The target is the gamma subunit of formate dehydrogenase from Alphaproteobacteria, or possibly one domain of it, and the starting design is a helical minibinder of 85 residues.

Target sequence: MLDETDPRVTAAAEICASHAYDPAELIEILHELQDREGYIAEETLPAIAQLLNISRAEVHGVVSFYHDFRREPAGKVVVKICRAESCQSMGASKLIARICERYNTDLGTTSRAGVTIEQVFCLGLCAQSPAAMLNGRFIGHATEEGLDTAIVEALS

Starting design: GFKRLIRKVKKAAGDLANLAKKFAKSAKKGDQDKMHKYMAKFVKKLNRKIERIRAKDRHSKKGKKRIADYFKAIDMMMELYIANQ

Folding the sequences together gives this model.
Amino acid sequence: MLDETDPRVTAAAEICASHAYDPAELIEILHELQDREGYIAEETLPAIAQLLNISRAEVHGVVSFYHDFRREPAGKVVVKICRAESCQSMGASKLIARICERYNTDLGTTSRAGVTIEQVFCLGLCAQSPAAMLNGRFIGHATEEGLDTAIVEALS
Amino acid sequence: GFKRLIRKVKKAAGDLANLAKKFAKSAKKGDQDKMHKYMAKFVKKLNRKIERIRAKDRHSKKGKKRIADYFKAIDMMMELYIANQ
Repeated sequence: MLDETDPRVTAAAEICASHAYDPAELIEILHELQDREGYIAEETLPAIAQLLNISRAEVHGVVSFYHDFRREPAGKVVVKICRAESCQSMGASKLIARICERYNTDLGTTSRAGVTIEQVFCLGLCAQSPAAMLNGRFIGHATEEGLDTAIVEALS
Repeated sequence: GFKRLIRKVKKAAGDLANLAKKFAKSAKKGDQDKMHKYMAKFVKKLNRKIERIRAKDRHSKKGKKRIADYFKAIDMMMELYIANQ
């Protein structure tokens, strides 16, 4: 069950141990794993389930439910587009659709060009909508063309 | 500006107060790379807190107030980030 020769599984096991193998800590364990490794490798899910003594379905359910969890490595460029309900408009949803189509990818996955497009609940500044963040840099009044330009620069 | 941000963060999300202080320090030094790093981490951690409240209690008055305080904290940091570009 546990592949102790896989360093990603070893990292997950260390984190589970640091939380005393407490199943109530699953979300924090997954956050810590992603912070450390950059993503939640599929190979770690059976190990986490075994170590915490919960079902694989429960672990998969949590990983799928929370938008922040990344199941594959992020690309060189990570673009996060704000989807806050209080600030969200038809513009942000259309922007997400167009940029994902341009890079031939989906939310939460990485294009062949190395671009990961994700959503985020809040970036603040509703007056700047649609807002995005590219590798930590804020972009207000985001357009498909503006994002593409910024992405191309960041990939250089 | 920065003092008000730090005071808000201490009140709303005290575990992130040190991160807000690091952001303020990097902004005063003009260290754009560290400003980006700390802002991104701050937004990430607050969004995680928001998501947990939404999953746990979508309609609670206390939950809605905490989410509003988190939105305000993010808004304040983003405003300072833009002002120091």

Every structure and every change in binding described here is a computational prediction, not a laboratory observation.

The binder meets the target through its third and fourth helices. On helix 3, Lys44, Arg48 and Arg52 form salt bridges with an acidic patch made of target Glu28, Asp35 and Asp68, while Asn47 and Glu51 hydrogen-bond to the backbone of target loops. On helix 4, Phe71, Ile74, Met78, Tyr81 and Ile82 cover a largely nonpolar stretch of the target, from the Cys122 to Leu125 loop across to Phe138. Each new design is made from, and compared with, the best one so far, called the incumbent.

## Design 1: His36Gln

Relative to the starting design, His36Gln is predicted to strongly favor complex formation. Binder position 36, on helix 3, lies against target Gly136 and Arg137 both before and after the mutation, so the contacts alone do not explain the gain. One possibility is that a slender, flexible amide settles against this turn more easily than a histidine ring. This design becomes the incumbent.

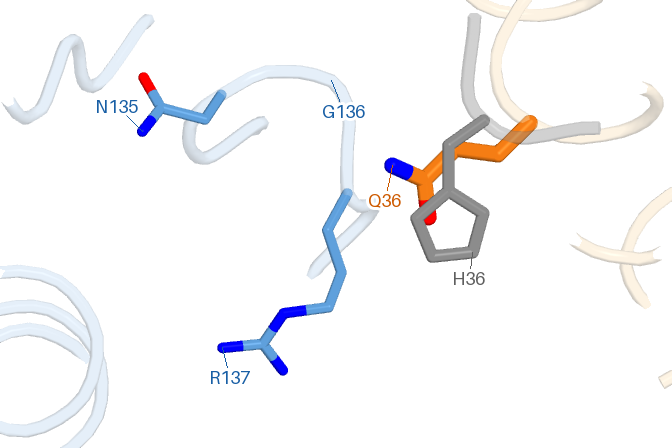
His36Gln beside target Asn135, Gly136 and Arg137, with the old side chain in gray, the new one in orange and target residues in blue. Throughout, dashed lines are the polar contacts of just the one model drawn; the discussion ignores those that don't recur across predictions.

## Design 2: Leu5Ala/Asp75Thr

Carrying Leu5Ala/Asp75Thr, the binder is expected to attach more firmly. Position 5, on helix 1, has no lasting contact with the target as either residue. On helix 4, Asp75 hydrogen-bonds to the backbone of target Leu125, whereas Thr75 only grazes Gly124.

Nearby contacts rearrange: binder Met39 and Val43 now meet target Phe138 and Met78 reaches Gly124, while Gln36 leaves target Arg137 and Met39 leaves Met133. Removing a charge beside a nonpolar patch may help it close up, though neither mutation is tested alone. Both are carried forward.

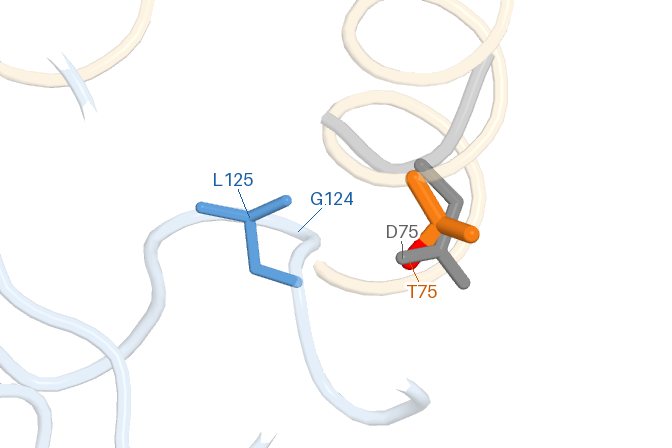
Asp75Thr next to target Gly124 and Leu125.

## Design 3: Gln36Val

With Gln36Val in place, the modelled binder holds the target much more loosely. Gln36 rests against target Gly136, but valine hardly reaches it, and the binder shifts on the target. A short, branched side chain probably cannot span the gap that glutamine does. The incumbent keeps Gln36.

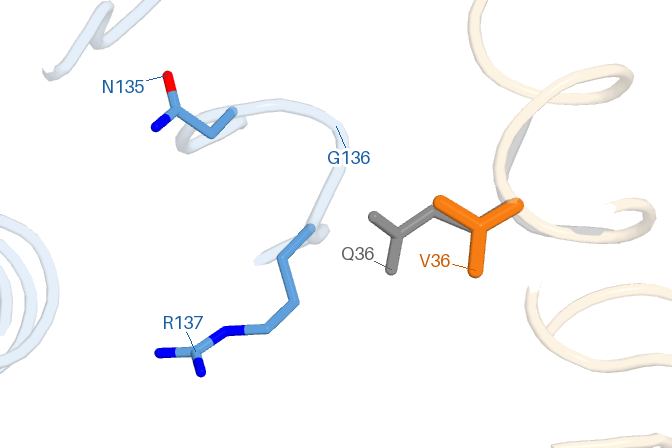
Gln36Val with target Asn135, Gly136 and Arg137.

## Design 4: Lys44His

The Lys44His variant is computed to perform worse than the incumbent. On helix 3, the salt bridge from Lys44 to target Asp35 becomes a hydrogen bond, as suits a shorter and mostly uncharged side chain. Binder Arg48 also loses its contact and salt bridge with target Asp68. The cost may therefore come from disturbing the wider charged network as much as from position 44 itself. Lys44 stays.

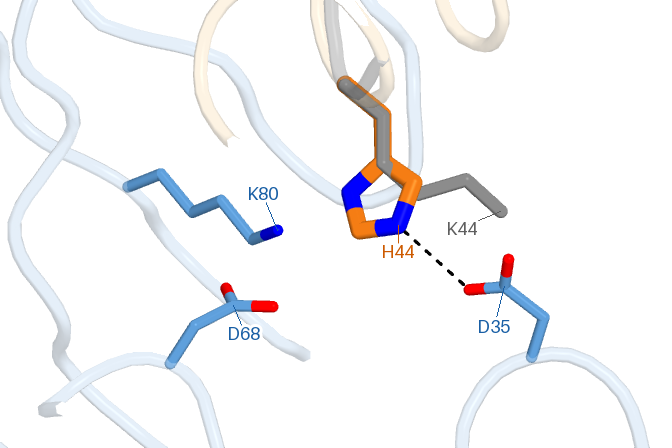
Lys44His among target Asp35, Asp68 and Lys80.

## Design 5: Val43Phe/Arg54Tyr

Val43Phe/Arg54Tyr likely disfavors complex formation by a wide margin. In the incumbent, Val43 touches target Phe138, and Arg54, further along helix 3, lies against target Phe121 and pairs with Glu85. The variant has no reliably predicted placement on the target, so its contacts cannot be read. Phenylalanine may crowd a space that fits valine, and tyrosine cannot keep the salt bridge, but the two effects are not separable. Neither mutation is kept.

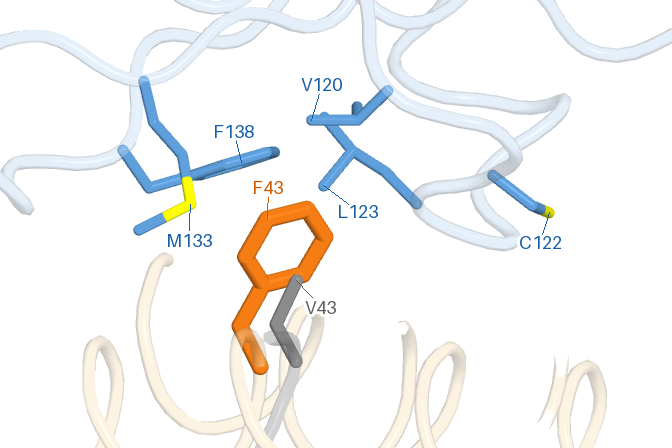
Val43Phe with target Val120, Cys122, Leu123, Met133 and Phe138.

## Design 6: Ile74Leu

Swapped into the incumbent, Ile74Leu impairs predicted binding. Ile74, on helix 4, sits against target Cys122 and Leu123. Leucine keeps both and adds Gly124, and binder Ile82 picks up target Leu125. These additions do not account for a loss. The branching of isoleucine may simply fit the loop better, a reminder that touching more residues need not mean a better fit. Ile74 is retained.

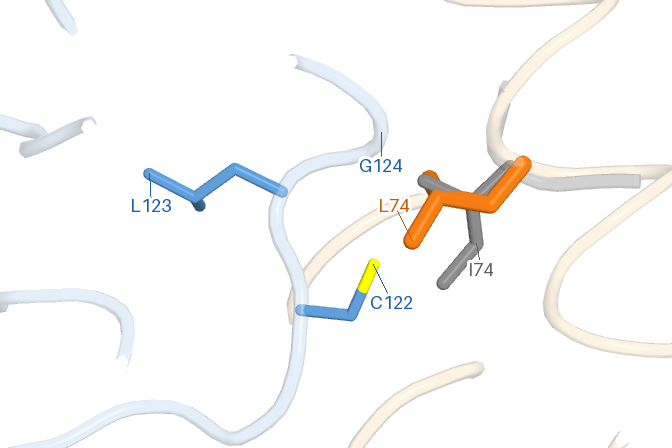
Ile74Leu against target Cys122, Leu123 and Gly124.

## Design 7: Gln36Phe/Glu51Gln

Compared with the incumbent, Gln36Phe/Glu51Gln seems to disfavor complex formation sharply. Gln36 ordinarily rests on target Gly136. Glu51, also on helix 3, nestles among target Tyr66, His67 and Phe121 and hydrogen-bonds to the His67 backbone. With both replaced, no dependable binding geometry emerges. The ring at 36 could be too bulky, or the neutral amide at 51 a poorer acceptor for a backbone NH than the carboxylate. Either could be responsible, and both are dropped.

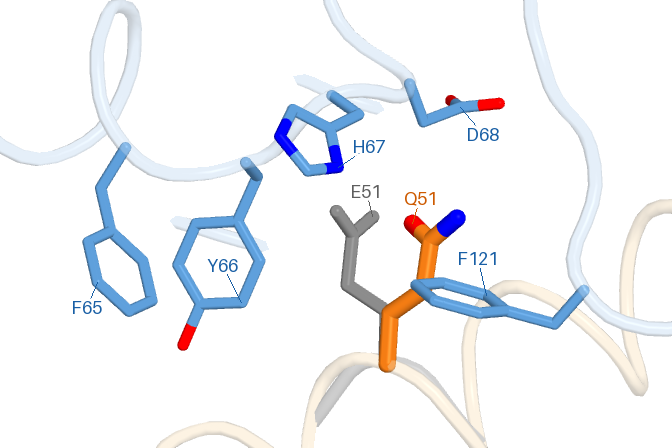
Glu51Gln, laid onto the incumbent's pose, with target Phe65, Tyr66, His67, Asp68 and Phe121.

## Design 8: Tyr81Glu

Carrying Tyr81Glu, the binder is predicted to attach far less firmly. Tyr81, near the end of helix 4, leans on target Phe138, and with glutamate there the complex can no longer be modelled with confidence. The likely reason is that a charged carboxylate makes a poor substitute for an aromatic ring beside a nonpolar side chain. Tyr81 remains.

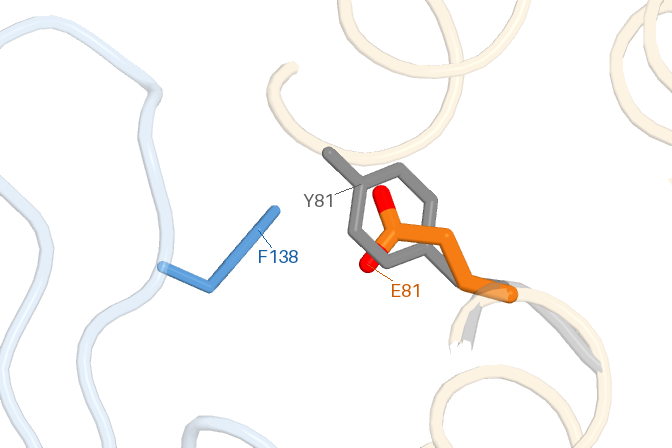
Tyr81Glu, laid onto the incumbent's pose, beside target Phe138.

## Design 9: Glu51Asp

Once Glu51Asp is introduced, the binder is expected to bind more loosely. Aspartate keeps the charge but is one methylene shorter. It still touches target Tyr66, yet loses His67, Phe121 and the backbone hydrogen bond.

Other contacts shuffle. Binder Arg48, Arg52 and Ala55 slip from their packing with target Asp68, Ile27 and Phe65, respectively, while Gln36, Val43 and Arg52 gain contact with target Arg137, Leu123 and Glu28. Charge alone appears insufficient without the reach of glutamate, and Glu51 stays.

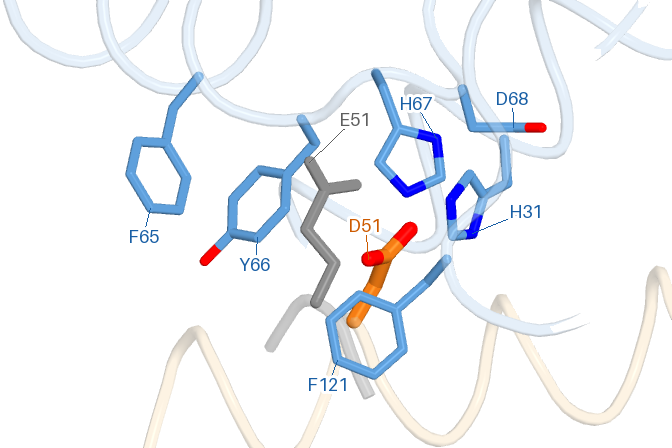
Glu51Asp with target His31, Phe65, Tyr66, His67, Asp68 and Phe121.

## Design 10: Ala40Val

In the prediction, the Ala40Val variant performs better than the incumbent. Ala40, on helix 3, only skims target Met133, Gly136 and Phe138, whereas valine sits snugly against all of them. One helical turn away, binder Gln36 gains a hydrogen bond to the backbone of target Gly136. The added methyl groups plausibly fill an underpacked nonpolar hollow and steady the neighboring glutamine. This design becomes the incumbent.

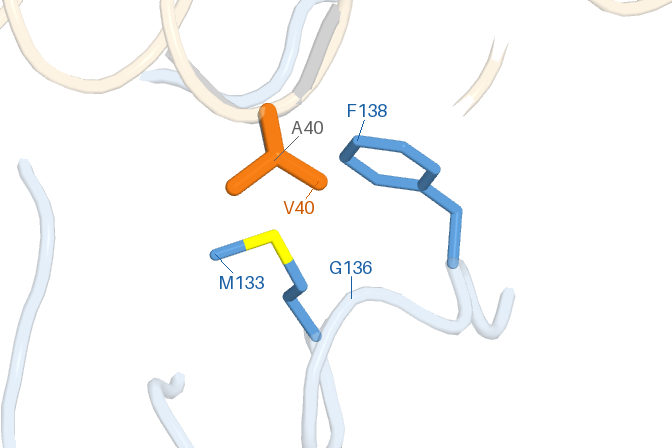
Ala40Val facing target Met133, Gly136 and Phe138.

## Design 11: Ile74Arg

Ile74Arg is likely to disfavor complex formation strongly. In the current incumbent, Ile74 contacts target Cys122, Leu123 and Gly124, while the arginine variant finds no convincing position on the target. A long, charged side chain is presumably hard to bury against this uncharged loop. Together with the leucine result, this suggests that both shape and nonpolar character matter here. The incumbent keeps Ile74.

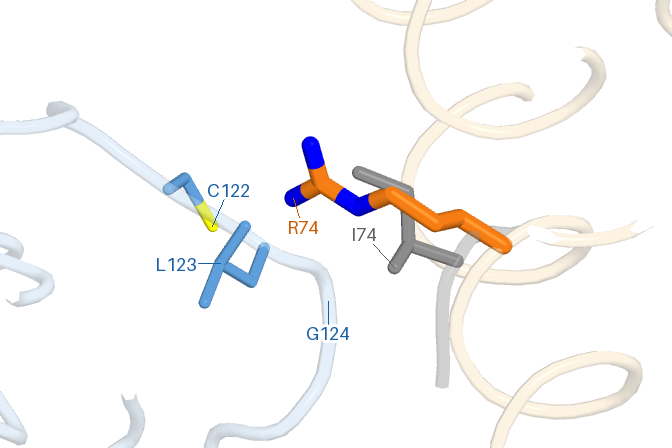
Ile74Arg at target Cys122, Leu123 and Gly124.

## Design 12: Met78Asp

Placed in the incumbent, Met78Asp severely impairs predicted binding. Met78, on helix 4, spans target Gly124, Leu125 and Phe138, linking the loop to the neighboring strand. With aspartate, the placement of the binder becomes uncertain. The short acid probably leaves that space unfilled while putting a charge in greasy surroundings. Met78 is retained.

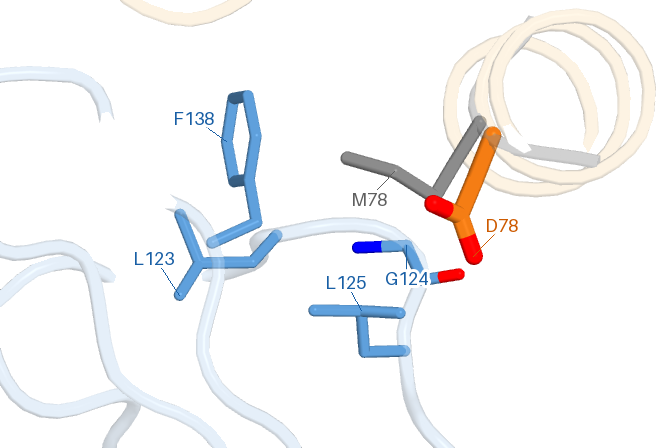
Met78Asp, laid onto the incumbent's pose, with target Leu123, Gly124, Leu125 and Phe138.

## Design 13: Arg48Gly/Ala55Arg

Relative to the incumbent, Arg48Gly/Ala55Arg is computed to disfavor complex formation greatly. Arg48, on helix 3, lies against target His31 and Asp68 and forms salt bridges with Asp35 and Asp68. Glycine leaves only a faint touch on His31 and may also loosen the helix.

Arg55 keeps the contacts of Ala55 with target Phe65 and Tyr66 and adds a hydrogen bond to the Phe65 backbone, while binder Glu51 loses its packing against target His67. The missing salt bridges are a plausible cause, but this pairing cannot show whether Arg55 helps or hurts. Neither mutation is carried forward.

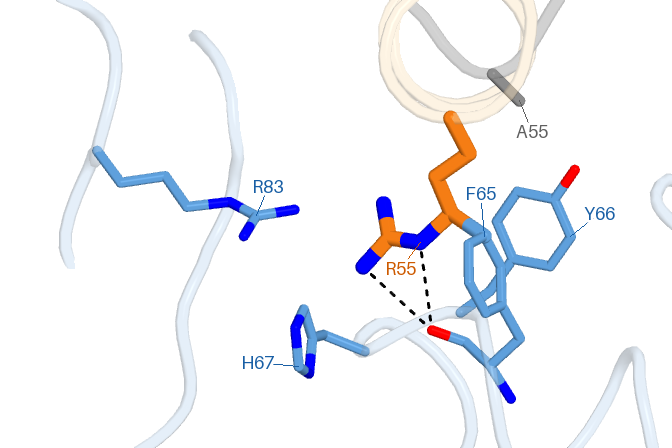
Ala55Arg near target Phe65, Tyr66, His67 and Arg83.

## Design 14: Arg48Lys

With Arg48Lys, the binder is expected to attach much less firmly. Lysine preserves the positive charge, the contact with target His31 and the salt bridge to Asp35, but it loses Asp68 entirely. The broad guanidinium group of arginine can engage acids on different sides, which the compact amine of lysine apparently cannot do here. This single mutation shows that position 48 is sensitive in its own right, and Arg48 stays.

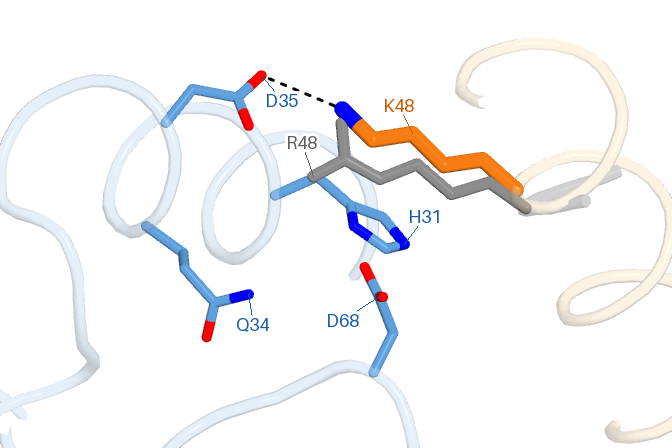
Arg48Lys among target His31, Gln34, Asp35 and Asp68.

## Design 15: Phe71Ser

Once Phe71Ser is made, the modelled binder holds the target far more loosely. Phe71, on helix 4, covers target Cys122, which serine scarcely reaches. The loss spreads: binder Val43 parts from target Phe138, Ile74 from Gly124, and Arg48 from its packing with Asp68. The large ring may thus brace both helices against the target as well as making its own contact. Phe71 remains.

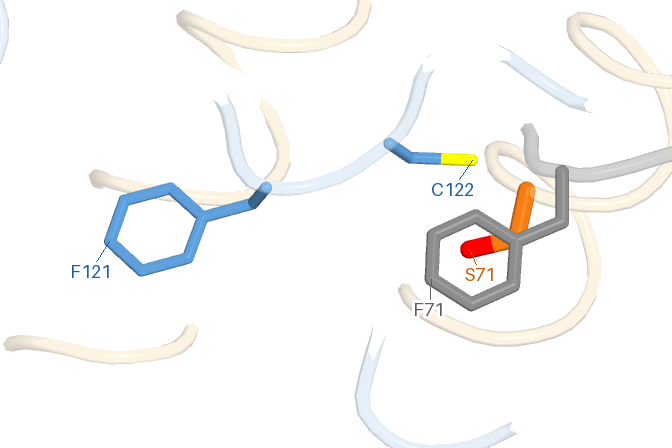
Phe71Ser beside target Phe121 and Cys122.

## Design 16: Arg52Lys

The Arg52Lys variant is predicted to perform about on par with the incumbent. Arg52, on helix 3, lies against target Ile27 and Glu28 and forms a salt bridge with the latter. Lysine gives up the packing but keeps the salt bridge. Unlike position 48, this site seems to be served well enough by a simple charge pair. With no clear gain, the incumbent keeps Arg52.

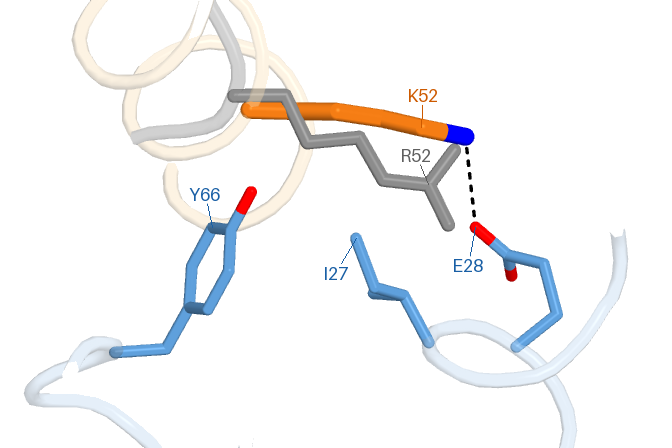
Arg52Lys with target Ile27, Glu28 and Tyr66.

## Design 17: Lys44Met/Phe71Tyr

Lys44Met/Phe71Tyr likely leaves complex formation about unchanged. Met44 gives up the salt bridge to target Asp35 and instead lies against target Lys80, Val120 and Met133. Tyr71 keeps the ring on target Cys122 and extends to Ser86. Binder Val43 gains target Leu123, while Arg48 loses packing with target Asp68 and Ile74 leaves Gly124.

New nonpolar contact may compensate for the lost charge pair, although opposing effects of the two mutations could also cancel. The incumbent is unchanged.

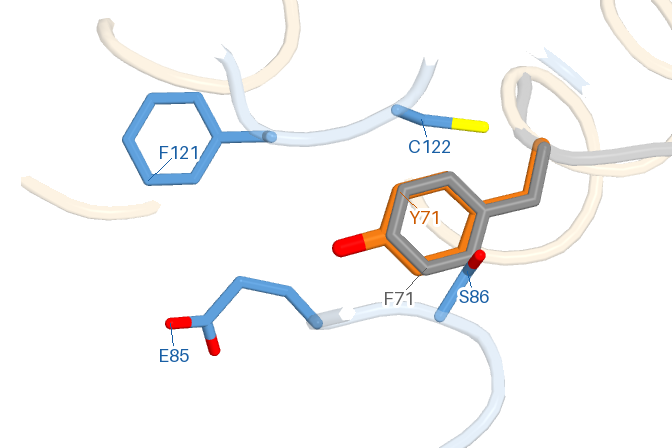
Phe71Tyr with target Glu85, Ser86, Phe121 and Cys122.

## The final design

The best overall is design 10, which carries Leu5Ala/His36Gln/Ala40Val/Asp75Thr. It is predicted to bind far better than the starting design, and its interface is modelled with confidence.

Final sequence: GFKRAIRKVKKAAGDLANLAKKFAKSAKKGDQDKMQKYMVKFVKKLNRKIERIRAKDRHSKKGKKRIADYFKAITMMMELYIANQ

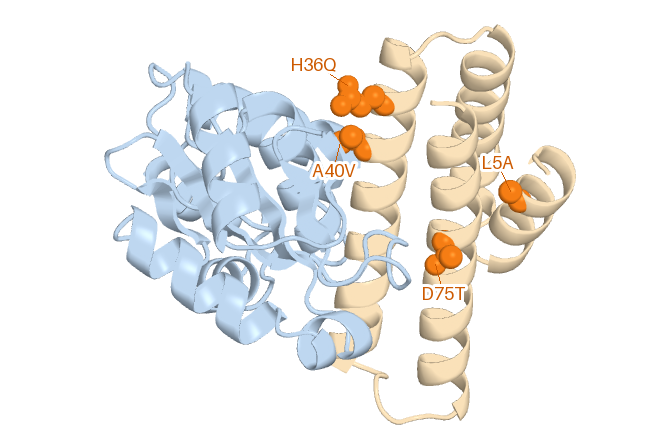
The whole final complex, with the target in pale blue, the binder in pale orange and the side chains that differ from the start as orange spheres.

## What this target wants

Over the target's nonpolar surface, the predictions favor closely fitted, hydrophobic or aromatic binder residues. Val40 fills the space by target Met133 and Phe138, and Met39, Val43, Met78 and Tyr81 also gather around Phe138. Along the target's Cys122 loop, they favor isoleucine at binder position 74 and an aromatic ring at 71, where tyrosine is tolerated alongside Met44. Thr75 is favored over aspartate only as tested with Ala5.

For the polar contacts, the predictions favor reach and geometry as well as charge. Binder Gln36 suits the target backbone at Gly136, Glu51 reaches it at His67 and Asp68, and Arg48 joins target Asp35 and Asp68. Asn47 bonds to the backbone of target Phe121 and Cys122, but is never varied. Position 52 accepts either arginine or lysine opposite target Glu28, and position 44 prefers lysine to histidine, with methionine a possible alternative.

The predictions argue against charge at binder positions 74, 78 and 81, against shortening the side chains at 36, 48, 51 and 71, and against assuming that a conservative swap such as Arg48Lys, Glu51Asp or Ile74Leu will be harmless.